# Mutations in a nanobody designed against a bacterial metal-dependent hydrolase

The target is a bacterial metal-dependent hydrolase, with the sequence: MRTKRRKRLQTTDELKAAVGNWAAKIKARPKQIRVQRMGRKWASCSTNDRITFNSELFTQPYRFQEFVIVHELLHLKIPNHGKLFKSLLSAHLPEWKTITRRAALRLNERHTSSIR

The starting binder, numbered sequentially and not by an antibody scheme, is: QVQLVESGGGVVQPGRSLRLSCAASGFEDDDKMLGWYRQAPGKQRELVARILVETGETNYADSVKGRFTISRDNSKNTMYLQMNSLKPEDTAVYYCAALDLLALEREFGHWGQGTQVTVSS

Predicted starting complex, target first:
Amino acid sequence: MRTKRRKRLQTTDELKAAVGNWAAKIKARPKQIRVQRMGRKWASCSTNDRITFNSELFTQPYRFQEFVIVHELLHLKIPNHGKLFKSLLSAHLPEWKTITRRAALRLNERHTSSIR
Amino acid sequence: QVQLVESGGGVVQPGRSLRLSCAASGFEDDDKMLGWYRQAPGKQRELVARILVETGETNYADSVKGRFTISRDNSKNTMYLQMNSLKPEDTAVYYCAALDLLALEREFGHWGQGTQVTVSS
Repeated sequence: MRTKRRKRLQTTDELKAAVGNWAAKIKARPKQIRVQRMGRKWASCSTNDRITFNSELFTQPYRFQEFVIVHELLHLKIPNHGKLFKSLLSAHLPEWKTITRRAALRLNERHTSSIR
Repeated sequence: QVQLVESGGGVVQPGRSLRLSCAASGFEDDDKMLGWYRQAPGKQRELVARILVETGETNYADSVKGRFTISRDNSKNTMYLQMNSLKPEDTAVYYCAALDLLALEREFGHWGQGTQVTVSS
């Protein structure tokens, strides 16, 4: 079966639905989901199991949206990016390195606002 | 816990060369992008060169293509910027920088202190 290009998530409700579907697969559920503009990150996970997604994530390709969702859900179980985190990430999203490499290439030539 | 320390800056005449070094620590895997930025007085910081650690893929600003080369040593703990055919417009503070792809960073978030490069006769 060939993977077809999927329509990017465009609304908070669509994002929350996708998070719910992945949470079932990963067996990890956030206590709260927020969407807001963030300067430096695509998402974050608090120690209280609140996941905040950057509102600019809606401009990104579906595969990258999916990567960010899985990434944050795994942090409900694993607080670091060690071997276990990467193993579980690879099990759920085998293509994650390609997805992140493509995302990095989209960031070329941007100025950073975090340094004056 | 990523730490970046630049060295190799100085004052040189136009047409000469310099090699900048960036000692990088805290890198435990290949999920990073490394780069050199520069900032001239009164200007915004601009990308000079970058390298995707996992693949070795590089990208350069148009103003330095053919003159500057970014590279890494075999240990992956030191990044270099070889700057040839230097021009007065290359005068700037040069920063090495890192972006952690697994930390979901959307911009370079780890920076060195900077090293001054001055090209003047």

All structures and changes in binding are computational predictions, and none is confirmed by measurement.

## Trial 1: R106M

The R106M variant is compared with the starting design, the first reference, and its predicted binding is better. Binder Arg106 forms a salt bridge with target Glu56 but lies near the positive charge of target Arg110. Methionine gives up that bridge and a hydrogen bond to target Met38, while keeping the backbone bond to Arg40 and packing against Arg40, Lys41 and Trp42. Relief of charge repulsion may outweigh the losses. The variant becomes the reference.

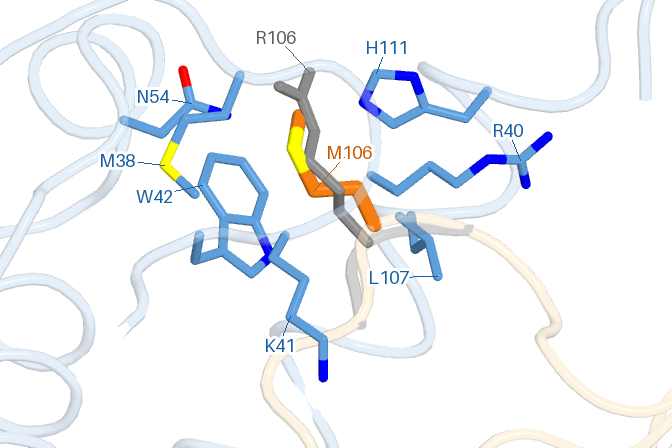
R106M is shown with the old side chain in gray, the new one in orange and target residues, including Arg40, Lys41 and Trp42, in blue. These views use one predicted model apiece and draw its polar contacts as dashes; the text goes by what most predictions agree on, which may be fewer bonds.

## Trial 2: L52F, L101E and L102K

The predicted consequence of L52F, L101E and L102K is greatly weakened binding. In the reference, binder Leu102 sits among target Phe67, His81, Lys86 and Trp96, a largely aromatic site where another positive charge is plausibly costly. The variant cannot be placed reliably on the target, so the cause remains uncertain. The mutations are discarded.

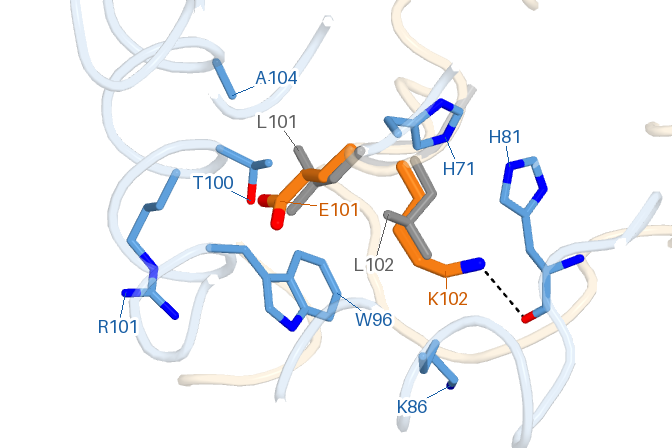
L102K and L101E are shown with target His81, Lys86, Trp96 and Arg101.

## Trial 3: R50Y, E54S and L102I

With R50Y, E54S and L102I in place, predicted binding is about the same as for the reference. Binder Ile102 keeps the backbone hydrogen bonds to target His71 and His81 and still rests on Trp96. Binder Ser54 loses the salt bridges to target Lys97 and Arg101, while Tyr50 retains contact with target Asn108. The lost bridges appear dispensable in this combination. The reference stands.

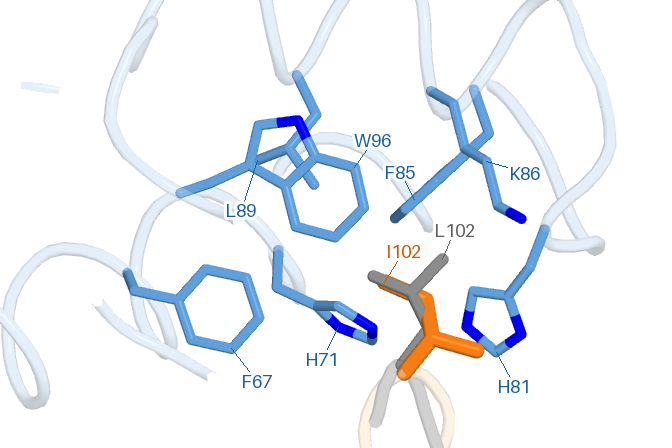
L102I is shown with target Phe67, His71, His81 and Trp96.

## Trial 4: R50N, L52S and F108Y

With R50N, L52S and F108Y, the target is predicted to be engaged as well as by the reference. Both shortened CDR2 side chains lose target Leu105, but Asn50 hydrogen-bonds to target Asn108 and Ser52 still meets target Arg101. Binder Tyr108 only grazes the target. This part of CDR2 seems to tolerate small polar residues, though none is carried forward.

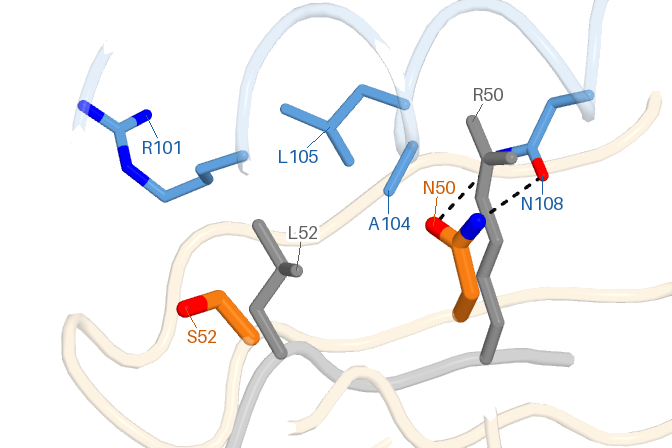
R50N and L52S are shown with target Arg101, Leu105 and Asn108.

## Trial 5: E54W, L101S and E107D

For the E54W, L101S and E107D variant, predicted affinity declines. Binder Trp54 replaces salt bridges to target Lys97 and Arg101 with packing against Arg101. Binder Asp107 trades the bridge to target Arg40 for a hydrogen bond to His111, and binder position 101 remains in marginal contact. Lost charge pairing may contribute, although other trials tolerate such losses. The reference is retained.

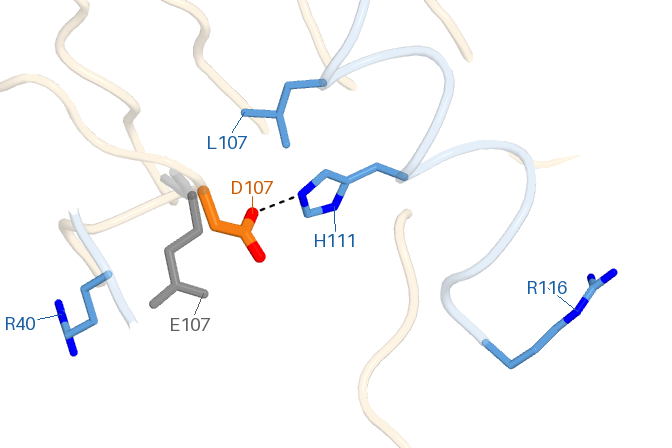
E107D is shown with target Arg40, Leu107 and His111.

## Trial 6: L52W, T55D and L102V

Against the reference, the L52W, T55D and L102V variant is computed to bind equivalently. Binder Trp52 adds contact with target Ala104, and Asp55 pairs with target Arg101. Binder Val102 stays in the aromatic site but loses target Phe67 and the hydrogen bond to His81, and the bridge from binder Glu107 to target Arg40 disappears. Gains and losses may cancel, and the reference is unchanged.

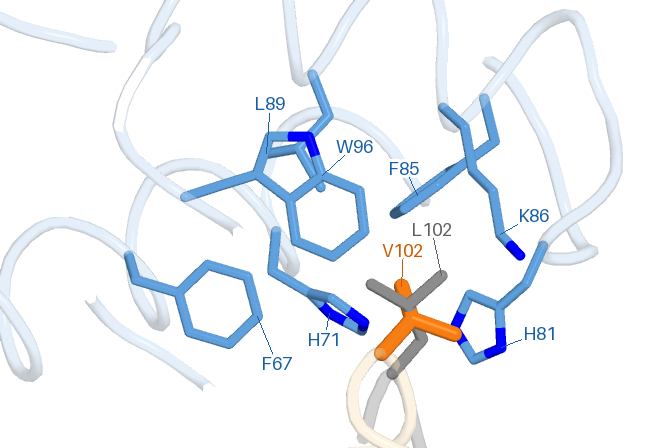
L102V is shown with target His71, His81, Phe85 and Trp96.

## Trial 7: E54L, L101F and L104Y

E54L, L101F and L104Y together result in much weaker predicted binding. In the reference, binder Leu104 fits against target Trp42, Ala43, Phe67, Val68, His71 and Glu72. Tyrosine may be too large for this enclosed site, but no dependable model of the complex emerges, and the other mutations may share responsibility. None is kept.

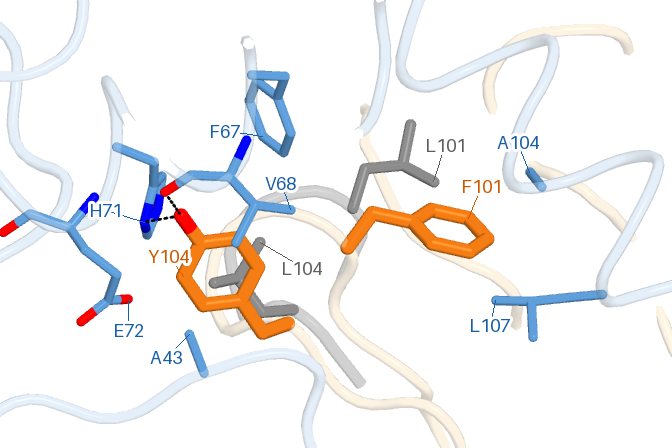
L104Y and L101F are shown with target Phe67, Val68, His71, Glu72 and Ala104.

## Trial 8: G109D

With G109D in place, predicted binding is stronger than for the reference. Neither glycine nor aspartate at this CDR3 position makes a persistent target contact. Elsewhere, binder Glu105 gains a salt bridge to target Lys41, while binder Glu107 loses its bridge to target Arg40. The contacts do not clearly explain the gain, which may arise from loop shape or overall charge. G109D joins the reference.

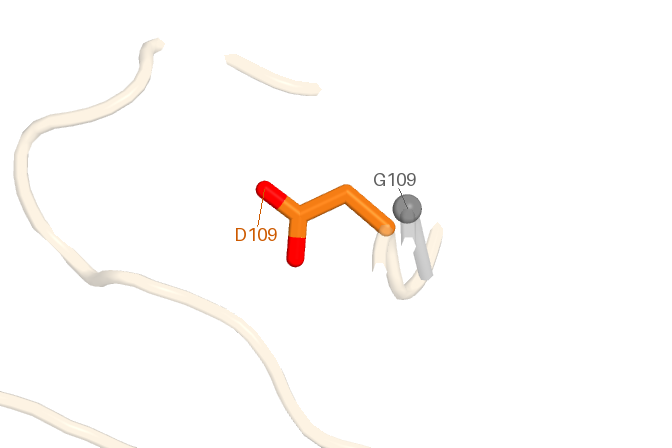
G109D is shown with no target residue near enough to be drawn.

## Trial 9: D31F, R50F and L102H

With D31F, R50F and L102H, modelled engagement of the target is worse than for the reference. In CDR1, Phe31 exchanges salt bridges to target Lys86 and Lys97 for packing around Trp96 and Arg101. Binder Phe50 adds contact with target Glu109, the more polar His102 loses target Phe67, and the binder shifts position. The added aromatic contacts apparently do not compensate, and the variant is set aside.

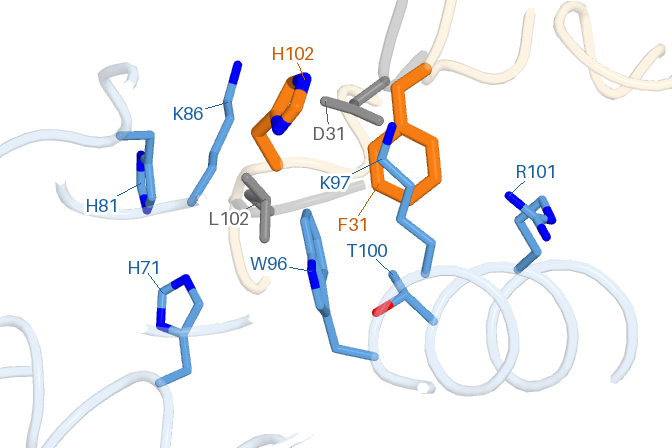
L102H and D31F are shown with target His81, Lys86, Trp96 and Lys97.

## Trial 10: E54D, A103S and E105S

For the E54D, A103S and E105S variant, predicted affinity improves. Binder Asp54 keeps the salt bridge to target Arg101 but no longer reaches Lys97, and Ser103 preserves a backbone hydrogen bond to target Lys41. Binder Ser105 gives up its bridge to that lysine as Glu107 regains target Arg40. The rearranged charge pairs may suit the site better, but no single mutation can be credited. All three are carried forward.

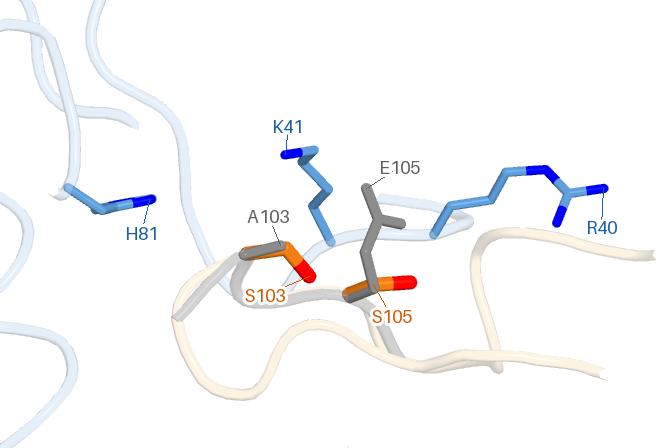
E105S and A103S are shown with target Arg40, Lys41 and His81.

## Trial 11: R50K, S105Y and M106Q

The R50K, S105Y and M106Q variant is judged equivalent to the reference in predicted binding. Binder Gln106 adds hydrogen bonds to target Lys41, Asn54 and Glu56, Tyr105 lies against target Arg40 and Lys41, and Lys50 bonds to the backbone of target Ala104 and Leu105. The new polar bonds may only repay the cost of displacing water. The reference stands.

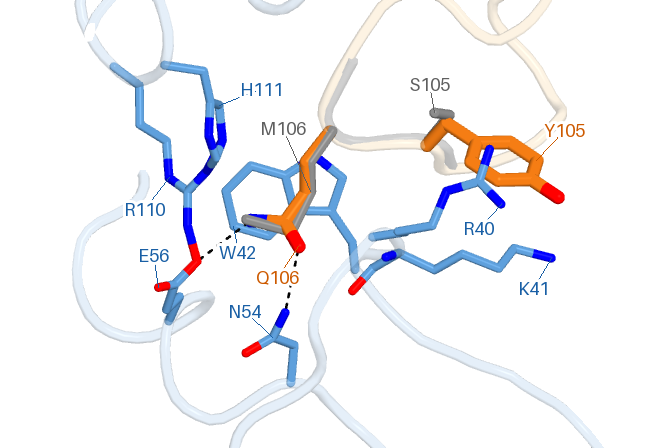
M106Q and S105Y are shown with target Arg40, Lys41, Asn54 and Glu56.

## Trial 12: E28T, M106I and E107G

The expected consequence of E28T, M106I and E107G is preserved binding. Binder Ile106 reproduces methionine's contacts with target Arg40, Lys41 and Trp42, and binder position 28 has no lasting contact in either form. Gly107 removes the salt bridge to target Arg40, which again appears dispensable. The mutations are not adopted.

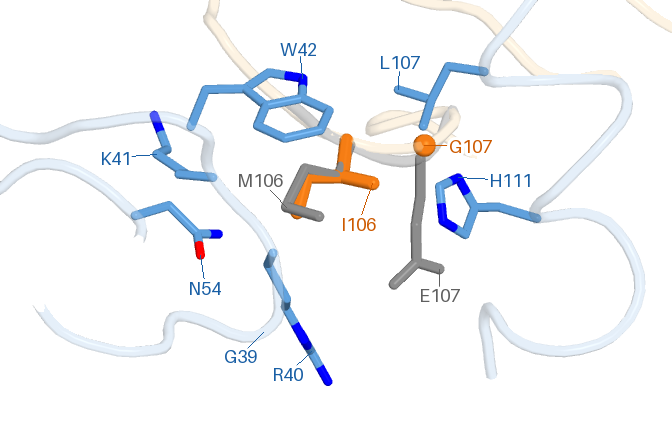
M106I and E107G are shown with target Arg40, Lys41, Trp42 and Leu107.

## Trial 13: L104R, M106W and E107D

With L104R, M106W and E107D in place, computed binding is weaker than for the reference. Binder Arg104 forms a salt bridge with target Glu72 but loses leucine's packing against Ala43, Phe67, Val68 and His71. Binder Trp106 keeps the backbone bond to target Arg40, and Asp107 still pairs with that arginine. Lost hydrophobic packing at position 104 is a likely cause, though it is not isolated. The reference is retained.

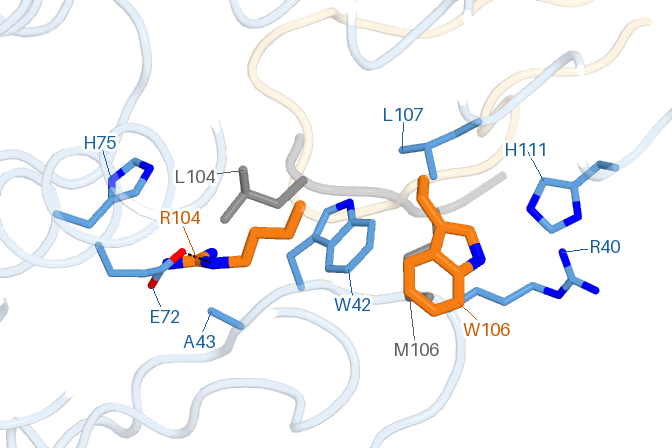
M106W and L104R are shown with target Arg40, Trp42, Ala43 and Glu72.

## Trial 14: M33V, R50K and L99K

With M33V, R50K and L99K, the target is predicted to be engaged better than by the reference. Binder Val33 keeps contact with target Ala104, Lys50 adds a hydrogen bond to that alanine's backbone, and position 99 moves from it to target Leu107. Binder Glu57, Leu101 and Leu102 gain packing, although two CDR3 backbone hydrogen bonds are lost. The binder may settle more closely against the target's helices. All three mutations enter the reference.

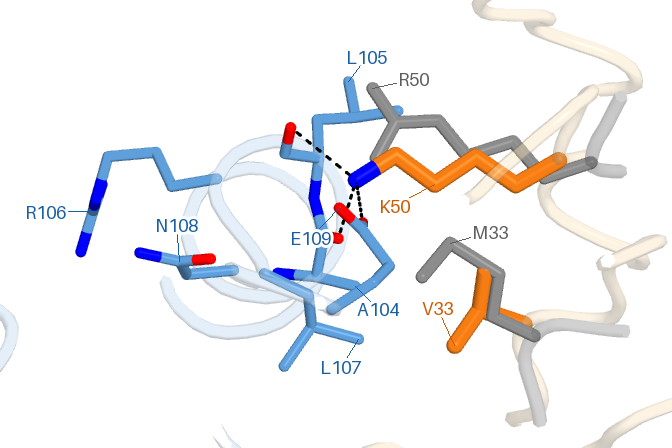
R50K and M33V are shown with target Ala104, Leu105 and Asn108.

## Trial 15: L52M, N59Y and L102M

For the L52M, N59Y and L102M variant, computed affinity declines. Binder Met102 keeps leucine's partners and also packs against target His71 and Leu89, Met52 adds target Ala104, and Tyr59 has no stable contact. These contacts do not account for the decline, although ordering two flexible methionines could carry a cost. The variant is discarded.

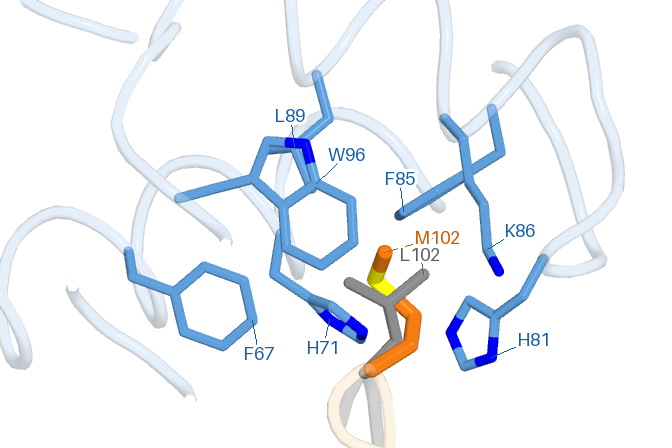
L102M is shown with target Phe67, His71, Leu89 and Trp96.

## Trial 16: D31E

Compared with the reference, the D31E variant has equivalent predicted binding. Binder Glu31 keeps both salt bridges to target Lys86 and Lys97, and its longer chain adds packing against Trp96 and Lys97. Either acid seems able to serve this basic patch. The reference keeps Asp31.

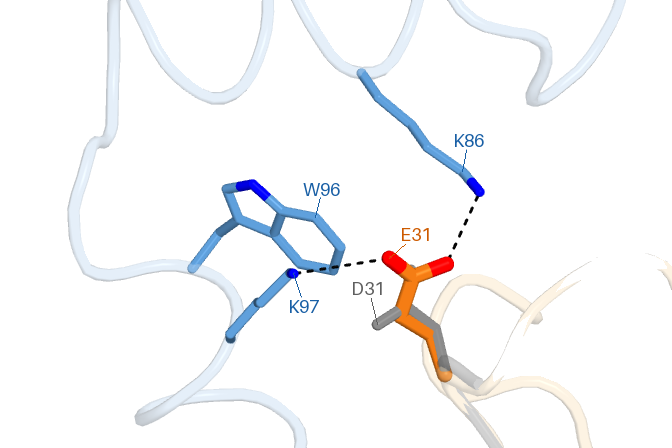
D31E is shown with target Lys86, Trp96 and Lys97.

## Trial 17: K99I

The predicted consequence of K99I is weakened binding. Binder Ile99 still touches target Leu107, but binder Val33 loses its contact with target Ala104. A branched side chain may fit here less well than the flexible lysine and disturb neighbouring packing. Lys99 is retained.

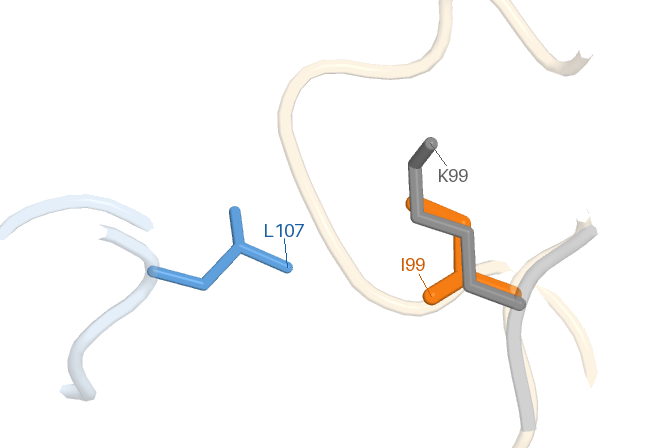
K99I is shown with target Leu107.

## Trial 18: L52Y, K99I and L101H

With L52Y, K99I and L101H in place, predicted binding is far weaker than for the reference. Binder Tyr52 gains target Ala104 and His101 still meets target Thr100, but Ile99 scarcely reaches target Leu107. Binder Val33 loses target Ala104, and Lys50 loses its hold on target Leu105. K99I is unfavorable alone, and the larger decline suggests an added cost from one or both other mutations. None is kept.

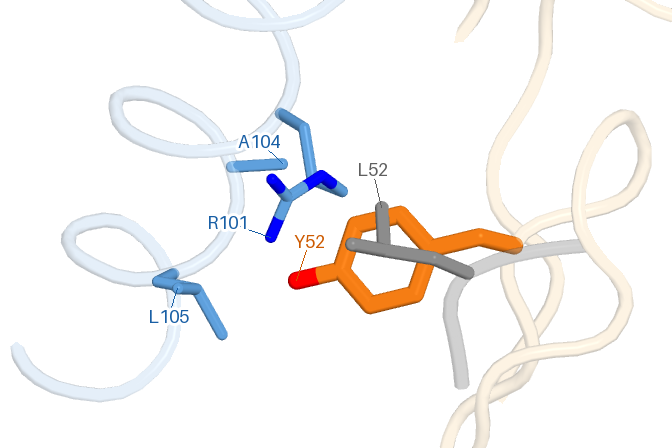
L52Y is shown with target Arg101, Ala104 and Leu105.

## Final design

The best design overall comes from trial 14 and carries M33V, R50K, E54D, L99K, A103S, E105S, R106M and G109D. It is predicted to bind far better than the starting design, with a confidently modelled interface.

Its sequence is: QVQLVESGGGVVQPGRSLRLSCAASGFEDDDKVLGWYRQAPGKQRELVAKILVDTGETNYADSVKGRFTISRDNSKNTMYLQMNSLKPEDTAVYYCAAKDLLSLSMEFDHWGQGTQVTVSS

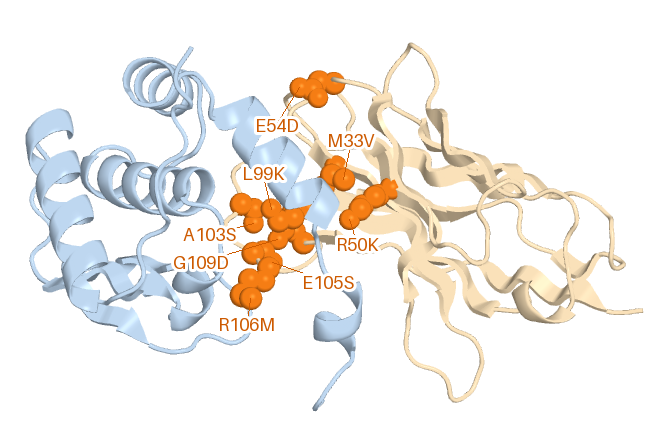
The final complex is shown with the target in pale blue, the binder in pale orange and the side chains that differ from the start as orange spheres.

## What the predictions favor

CDR3 carries the core of the interface. The predictions favor leucine at binder position 104, against target Phe67, Val68 and His71, and a compact aliphatic residue at 102, near target His81 and Trp96. Binder position 106 favors an uncharged side chain along target Arg40 to Trp42: methionine improves on arginine, and glutamine and isoleucine are tolerated in combinations. Single mutations also support lysine over isoleucine at binder position 99 and aspartate over glycine at 109.

Around this core, the favored design places acids at binder positions 29, 31 and 54, facing target Lys86, Lys97 and Arg101. Binder Val33 and Lys50 hold the helix at target Ala104 and Leu105, although CDR2 accepts varied side chains.

The predictions argue against tyrosine or arginine at binder position 104, against lysine, histidine or methionine at 102, and against replacing Leu101, though each of these is tested only alongside other mutations. Additional contacts alone do not reliably improve predicted binding.